Side-chain changes in a nanobody against an Erythrobacter STAS/SEC14 domain

A helical tyrosine is the landmark of this site on a STAS/SEC14 domain-containing protein from Erythrobacter, and the starting nanobody gathers much of its CDR3 around it. However reasonable they appear, the structures and binding effects described here are computed and have not been measured. Both chains are numbered sequentially, without an antibody numbering scheme.

Target sequence: MNSLTTRHKVSRNVETGEVYFAISGFWKLEEMQAFLRELNEAAAPIVAQRTPIRVSGEMEGFVPQDRQTGEVIRDHLMMSRKYGLQRVAIVTAPVLVKLQYRRLSQGIEVEFFDSRNEAIAWLRRP

Starting nanobody: QVQLQESGGGLVQAGGSLTLSCAVSGLTFSINAMGWFRQAPGKEREFVAAISSSGGSTYYTDSVKGRFTISRDNAKNTVFLQMNSLKPEDTAVYYCAAGFLFLPGPRPRSVPPAYWGQGTQVTVSS

This is the structural model for those sequences.
Amino acid sequence: MNSLTTRHKVSRNVETGEVYFAISGFWKLEEMQAFLRELNEAAAPIVAQRTPIRVSGEMEGFVPQDRQTGEVIRDHLMMSRKYGLQRVAIVTAPVLVKLQYRRLSQGIEVEFFDSRNEAIAWLRRP
Amino acid sequence: QVQLQESGGGLVQAGGSLTLSCAVSGLTFSINAMGWFRQAPGKEREFVAAISSSGGSTYYTDSVKGRFTISRDNAKNTVFLQMNSLKPEDTAVYYCAAGFLFLPGPRPRSVPPAYWGQGTQVTVSS
């Protein structure tokens, strides 16, 4: 698979307050903006409940993004805090992606996992 | 640093027109929905108009439909409210607002804005 090809999925579980995504590739700025808008739409029912939002993201095949795209990701994370983002679990991120994401997510509770099951268990802790 | 700065308010005769502007800084404008709210003396702040982050959807409260138009210029990080056929009951402080989503609709299902401007006074004389 070409790791530079952009791919994504988004879903949610309103009862548990969880949003899920999977992303891969290297993204143009406008593509990332469109994806983040999809995340906003997926979170909308949870935001309307005024309950914490917990996010799990799979990043297999994702690569470090350029500076402008990174800044948009950081802005989105900071705004998400105002809407109730509680914690983020990232699954199967390559090492350089972990380094970038941790820098962009300072001030937010973020952890990295090799398995989806571990990530979901961690998201659901009190 | 998130700043929403309204301008264009003032005194206008009934039947007249006015354009409000809101300049936005300190956030990624293109991933945010924008809107206008107003607060008449002694009343709660009420929704007036919203425009989606993509610009593809607009929403209006019933009392302004056909008279007010919301628009956005992503290159200038500015949202506008064109107000035509103004009535004395449109007199209010108008607030610019921003967030990933605000879903205008019946409470409690609405999603509130995350950021607010300082407001600009619009006074419509009979």

Initially, the nanobody's CDR3 meets the target's Tyr83 and nearby helical residues, including Asn40, Met79 and Lys82. CDR1 lies against the target's Gln33, Arg37 and Val72, and CDR2 touches Arg37. Every change is in the nanobody, and each design is made from and compared with the running best.

(1) Phe100→Tyr with Ala114→Val is computed to be favorable, and both are carried forward. The CDR3 ring still packs on the target's Asn40, His76, Met79, Ser80 and Tyr83, and now hydrogen-bonds to Ser80, though a backbone bond to Tyr83 disappears. The larger Val114 adds target Met79 to its contacts with Lys82 and Tyr83. Either change could account for the gain.

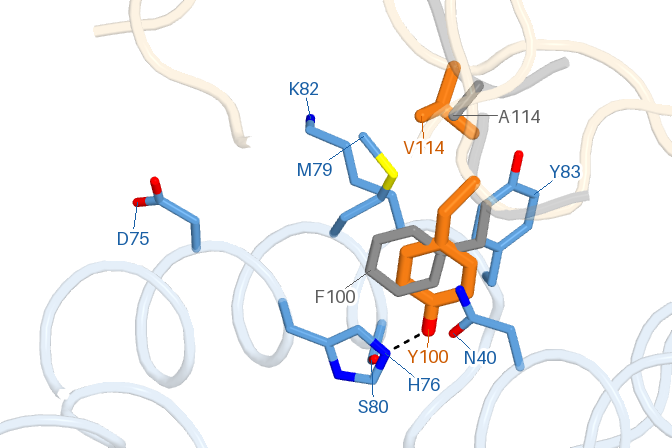
Phe100→Tyr and Ala114→Val near target Met79, Ser80 and Tyr83, with old side chains gray, new ones orange and target residues blue. Here and below, any dashes link polar atoms that lie close in one sampled model; only those that persist from model to model count as bonds in the text.

(2) Leu27→Pro with Pro113→Glu is computed to be strongly unfavorable. No reliable binding arrangement emerges, although Leu27 in CDR1 only grazed the target's Asp75 and Met79, and Pro113 its Tyr83. Adding or removing a proline may disturb loop shape.

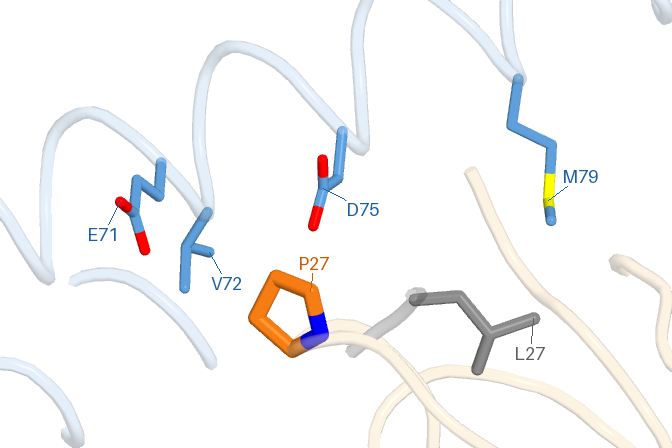
Leu27→Pro, overlaid on the earlier pose, near target Val72, Asp75 and Met79.

(3) For Gly26→Ala with Tyr100→Glu, the computed effect is highly unfavorable, and the model cannot place the nanobody with confidence. Gly26 merely brushed the target's Asp75. The likelier cost is exchanging a well-packed ring for a carboxylate beside target Met79 and Tyr83.

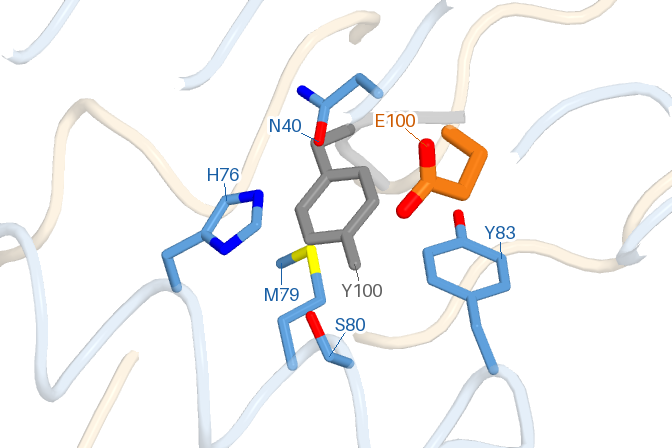
Tyr100→Glu, overlaid on the earlier pose, among target Asn40, Met79, Ser80 and Tyr83.

(4) Ile31→Val with Leu103→Gln is computed to be strongly favorable and becomes the running best. Ile31 in CDR1 packed on the target's Gln33 and Arg37; valine keeps both, adds Leu36 and gains a backbone hydrogen bond to Asn40. The shorter branch may let the loop settle closer. Position 103 has no steady target contact before or after, though an indirect contribution remains possible.

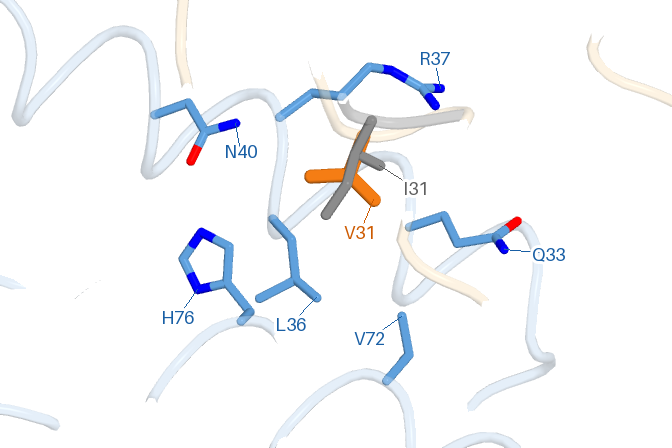
Ile31→Val beside target Gln33, Leu36, Arg37 and Asn40.

(5) Combining Val31→Ala and Pro108→Ala is computed to be very unfavorable, leaving the complex uncertain. Alanine lacks the methyl branches that valine offered the target's Gln33, Leu36 and Arg37. Pro108 scarcely touched target Ala48 and Arg50 but may stiffen CDR3.

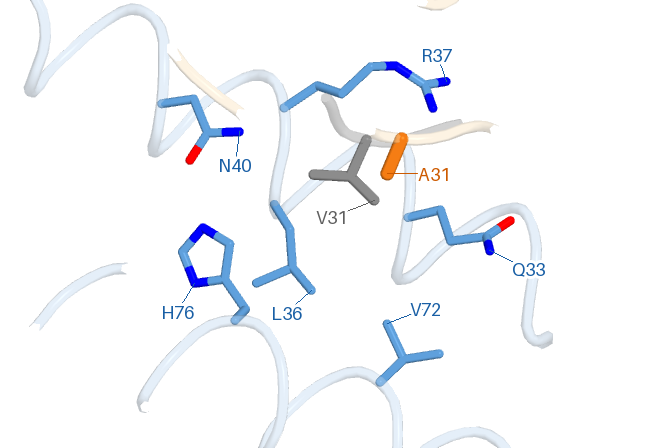
Val31→Ala near target Gln33, Leu36 and Arg37.

(6) Thr28→Asp, Pro108→Trp and Pro112→Tyr together are computed to be strongly unfavorable. No dependable pose is found. Thr28 rested on the target's Val72 and Asp75, where another acid could be repelled. Pro112 packed on target Arg50 and bonded through its backbone to Tyr83, a geometry that two bulky replacements might upset.

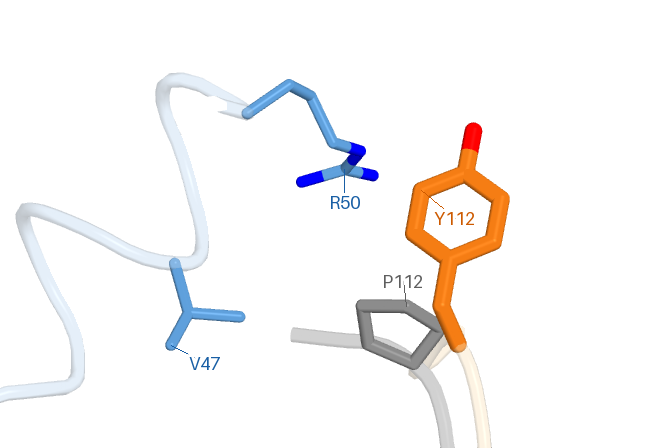
Pro112→Tyr, overlaid on the earlier pose, near target Val47 and Arg50.

(7) Leu27→Phe with Tyr100→Gln is computed to be unfavorable. In the running best, Leu27 packs on the target's Leu29, Gln68 and Val72 and makes a backbone bond to Gln33; phenylalanine contacts only Met79. Gln100 hydrogen-bonds to target Asn40, His76 and Ser80, but loses tyrosine's reach to Ala43 and Val47 and the backbone bond to Tyr83. Extra polar bonds apparently do not repay these combined losses.

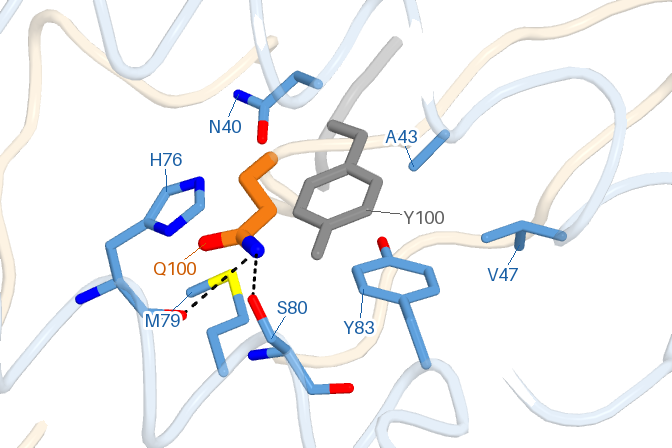
Tyr100→Gln among target Asn40, Ala43, Val47, His76 and Ser80.

(8) The computed outcome of Val31→Glu, Ser110→Leu and Tyr115→Trp is markedly unfavorable, with no convincing complex. Glutamate brings charge to the spot where valine met the target's Leu36. Bulkier residues might also disturb Ser110's backbone bond to target Arg50 and Tyr115's packing on Met79 and Lys82.

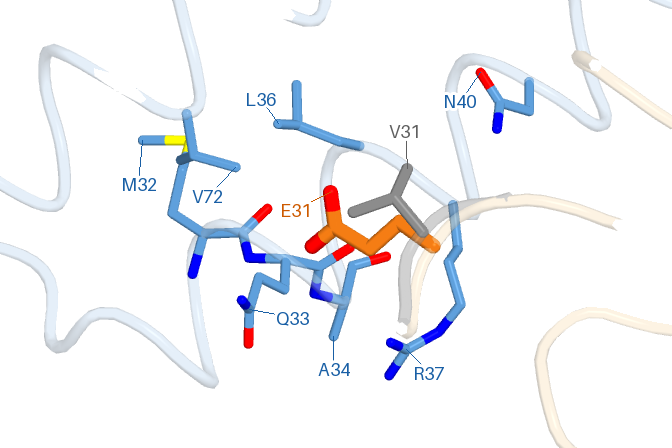
Val31→Glu, overlaid on the earlier pose, near target Gln33, Leu36 and Arg37.

(9) Ser30→Asn with Gly99→Glu is computed to be highly unfavorable. The nanobody's placement becomes unreliable. Ser30 made a backbone bond to the target's Arg37, while Gly99 lay just within reach of Met79 and Tyr83, where a long, charged side chain may not fit.

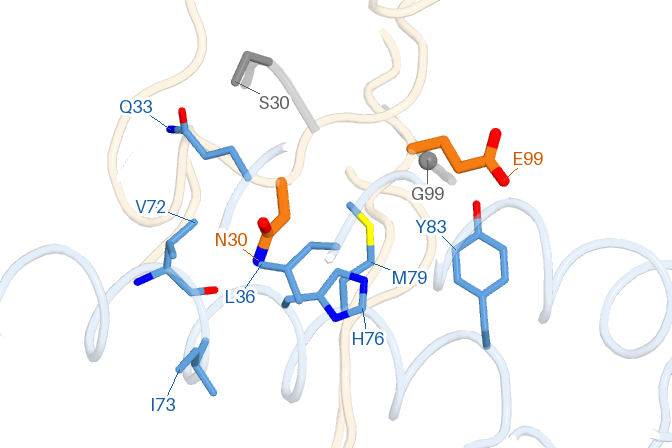
Gly99→Glu and Ser30→Asn, overlaid on the earlier pose, near target Gln33, Met79 and Tyr83.

(10) A design carrying Ser30→Glu, Arg107→Phe and Pro112→Ile is computed to be strongly unfavorable and yields no trustworthy pose. Removing Arg107 should ease repulsion from the target's nearby Arg50. Any such benefit is apparently outweighed by enlarging position 30, beside target Arg37, or losing the proline that packed on Arg50.

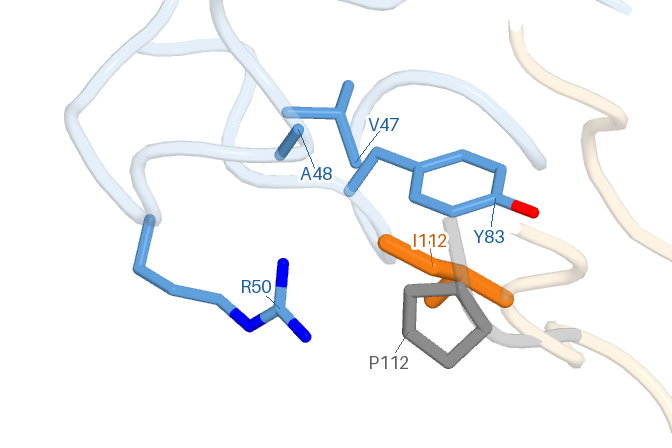
Pro112→Ile, overlaid on the earlier pose, near target Val47, Arg50 and Tyr83.

(11) Ser53→Leu with Tyr100→His is computed to be very unfavorable, again without a settled complex. Leucine may crowd the target's Arg37, on which the small CDR2 serine rested. Histidine is aromatic, but shorter and more polar than tyrosine, and probably cannot cover the same span from target Val47 to Ser80.

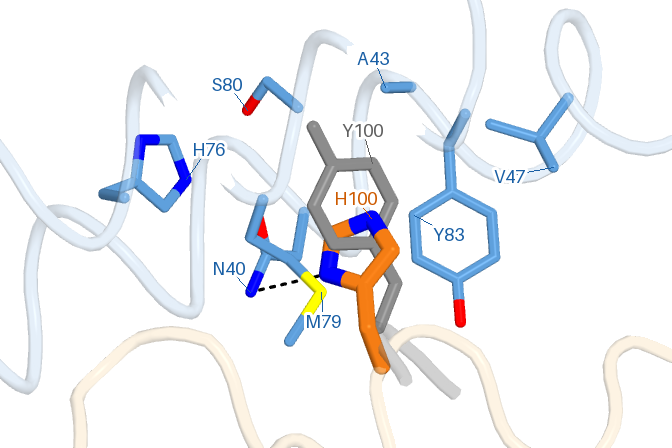
Tyr100→His among target Asn40, Val47, Ser80 and Tyr83.

(12) With Thr28→Asp, Pro113→Phe and Val114→Ile, the computed effect is sharply unfavorable, and the pose is indeterminate. Aspartate again enters beside the target's Asp75. The other changes add bulk where Pro113 grazed target Tyr83 and Val114 already packed on Met79, Lys82 and Tyr83. The individual costs cannot be separated.

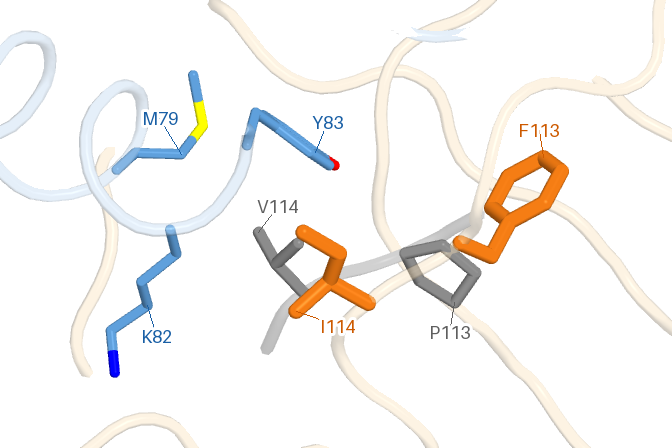
Val114→Ile and Pro113→Phe beside target Met79, Lys82 and Tyr83.

(13) Val31→Tyr, Tyr100→Ile and Pro112→Ser are jointly computed to be strongly unfavorable. No credible arrangement results. A ring may be too large for valine's place by the target's Leu36, isoleucine cannot supply a side-chain bond to Ser80, and serine gives up proline's rigidity beside Arg50.

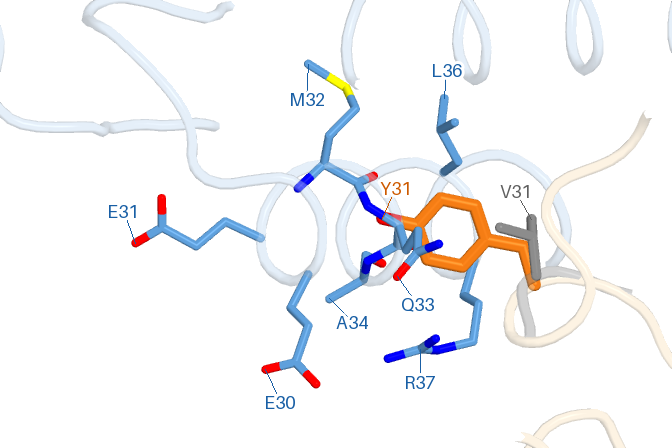
Val31→Tyr, overlaid on the earlier pose, near target Gln33, Leu36 and Arg37.

(14) Leu27→Met, Tyr100→Asn and Pro112→Val are computed to be highly unfavorable. Met27 abandons leucine's contacts and only skims the target's Asp75 and Met79. Asn100 makes backbone bonds to target Asn40 and Tyr83 but loses Ala43, Val47, His76 and Ser80. Val112 keeps its bond to Tyr83 while shifting its packing there from Arg50. Backbone bonds thus seem insufficient without the surrounding side-chain fit.

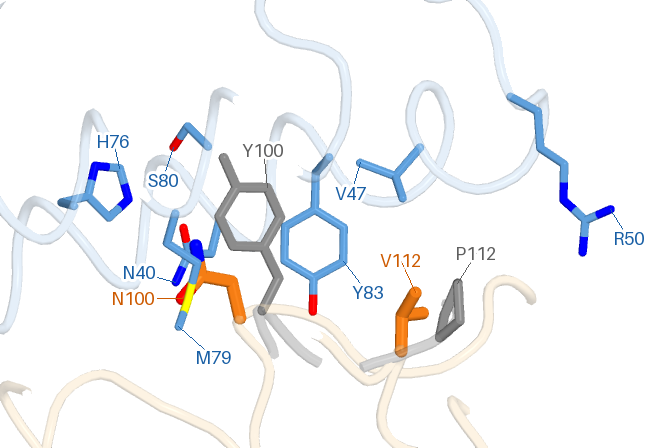
Tyr100→Asn and Pro112→Val near target Asn40, Arg50 and Tyr83.

(15) The combination of Ser30→Gly, Asn32→Met and Arg107→Tyr is computed to be favorable, and all three enter the running best. Gly30 preserves the backbone bond to the target's Arg37. Position 32 in CDR1 still packs on target Met79, now with a better-matched nonpolar side chain. Tyr107 makes no steady contact but removes the positive charge near target Arg50. Each is a plausible source of the gain.

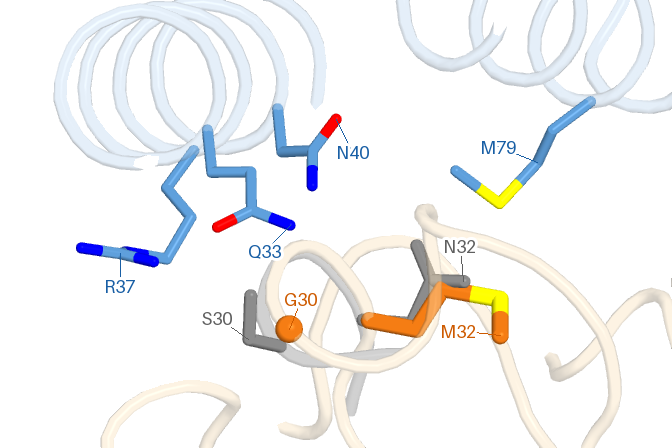
Ser30→Gly and Asn32→Met near target Arg37 and Met79.

(16) Leu27→Ile with Ser110→Asn is computed to be strongly unfavorable. Leucine packed on the target's Leu29, Gln68, Glu71 and Val72 and bonded through its backbone to Gln33; its isomer only brushes Glu71, suggesting that branch position matters. Asn110 loses serine's faint contact with target Arg50. The pose shifts, pulling the nanobody's Tyr100 off target Ala43 and Val47.

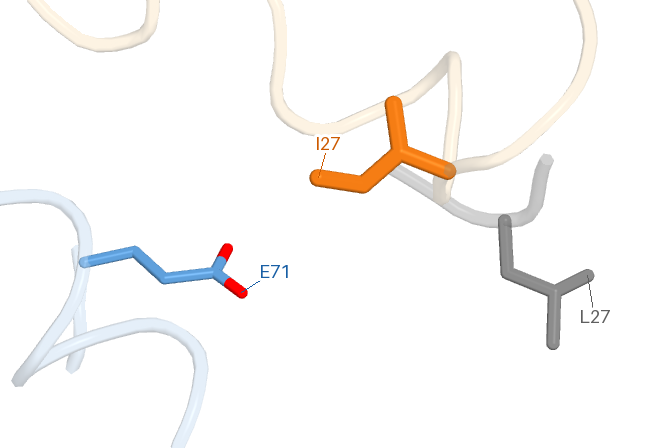
Leu27→Ile beside target Glu71, with the old nanobody overlaid on the new pose.

(17) For Leu27→Ala, Ser53→Gly and Tyr115→Pro, the computed result is very unfavorable. Ala27 retains the target's Glu71 and Val72 but loses Leu29 and Gln68, and its backbone bond moves from Gln33 to Asp75. Gly53 hardly reaches target Arg37, and Pro115 loses Met79 and Lys82. Packing thins in all three loops, which probably explains the result.

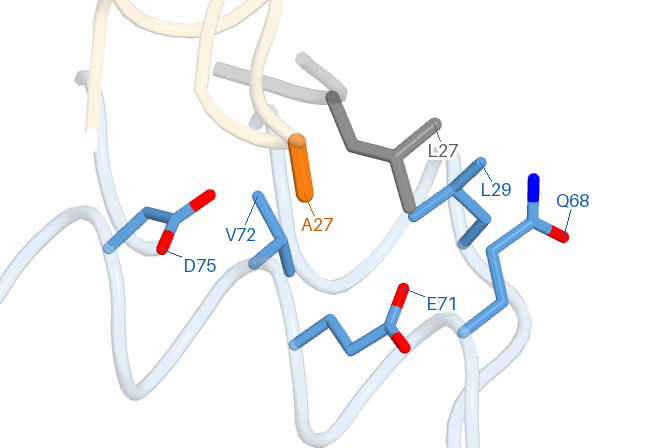
Leu27→Ala near target Leu29, Gln68, Glu71, Val72 and Asp75.

(18) Ser110→Lys with Tyr115→Thr is computed to be strongly unfavorable. Threonine only grazes the target's Met79 and Lys82, whose long side chains supported the tyrosine ring. Lys110 remains marginal, like serine, but brings positive charge near target Arg50. Lost packing and repulsion may both contribute.

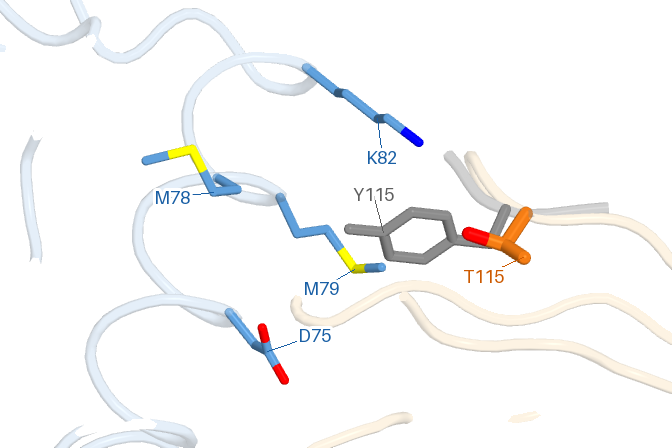
Tyr115→Thr beside target Met79 and Lys82.

Design 15 is the best overall, with a confidently modelled interface and a computed outcome far more favorable than the starting nanobody's. It carries Ser30→Gly, Ile31→Val, Asn32→Met, Phe100→Tyr, Leu103→Gln, Arg107→Tyr and Ala114→Val.

Final nanobody: QVQLQESGGGLVQAGGSLTLSCAVSGLTFGVMAMGWFRQAPGKEREFVAAISSSGGSTYYTDSVKGRFTISRDNAKNTVFLQMNSLKPEDTAVYYCAAGYLFQPGPYPRSVPPVYWGQGTQVTVSS

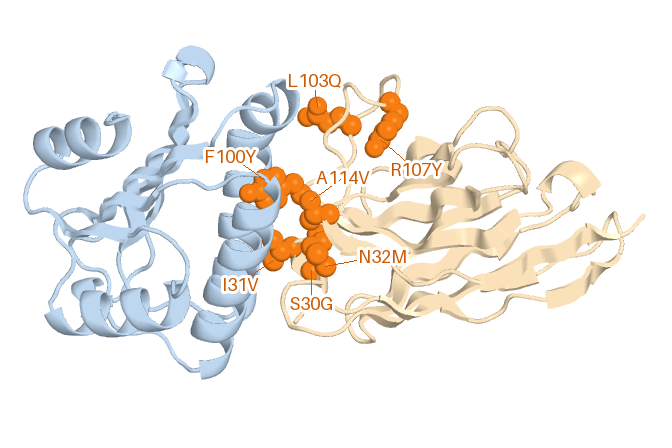
The final complex, with the target pale blue, the nanobody pale orange and side chains that differ from the start as orange spheres.

Because changes always came in groups, the preference at any single position is an inference. In CDR3, the predictions favor tyrosine at 100, packing across the target's Asn40, Ala43, Val47, Met79 and Tyr83 while hydrogen-bonding to Ser80. Compact valines at 111 and 114 and proline at 112 surround target Tyr83, Leu101 covers Glu41 and Ala44, and Tyr115 lies against Met79 and Lys82. In CDR1, they favor leucine at 27 for the patch around target Leu29 and Val72, a small residue at 30, valine at 31 against Leu36, and methionine at 32 against Met79. The small Ser53 of CDR2 suits target Arg37. The predictions argue against acids at 28, 31, 99 and 100, positive charge near target Arg50, replacing the CDR3 prolines at 108, 112 and 113, and giving up tyrosine at 100 or 115.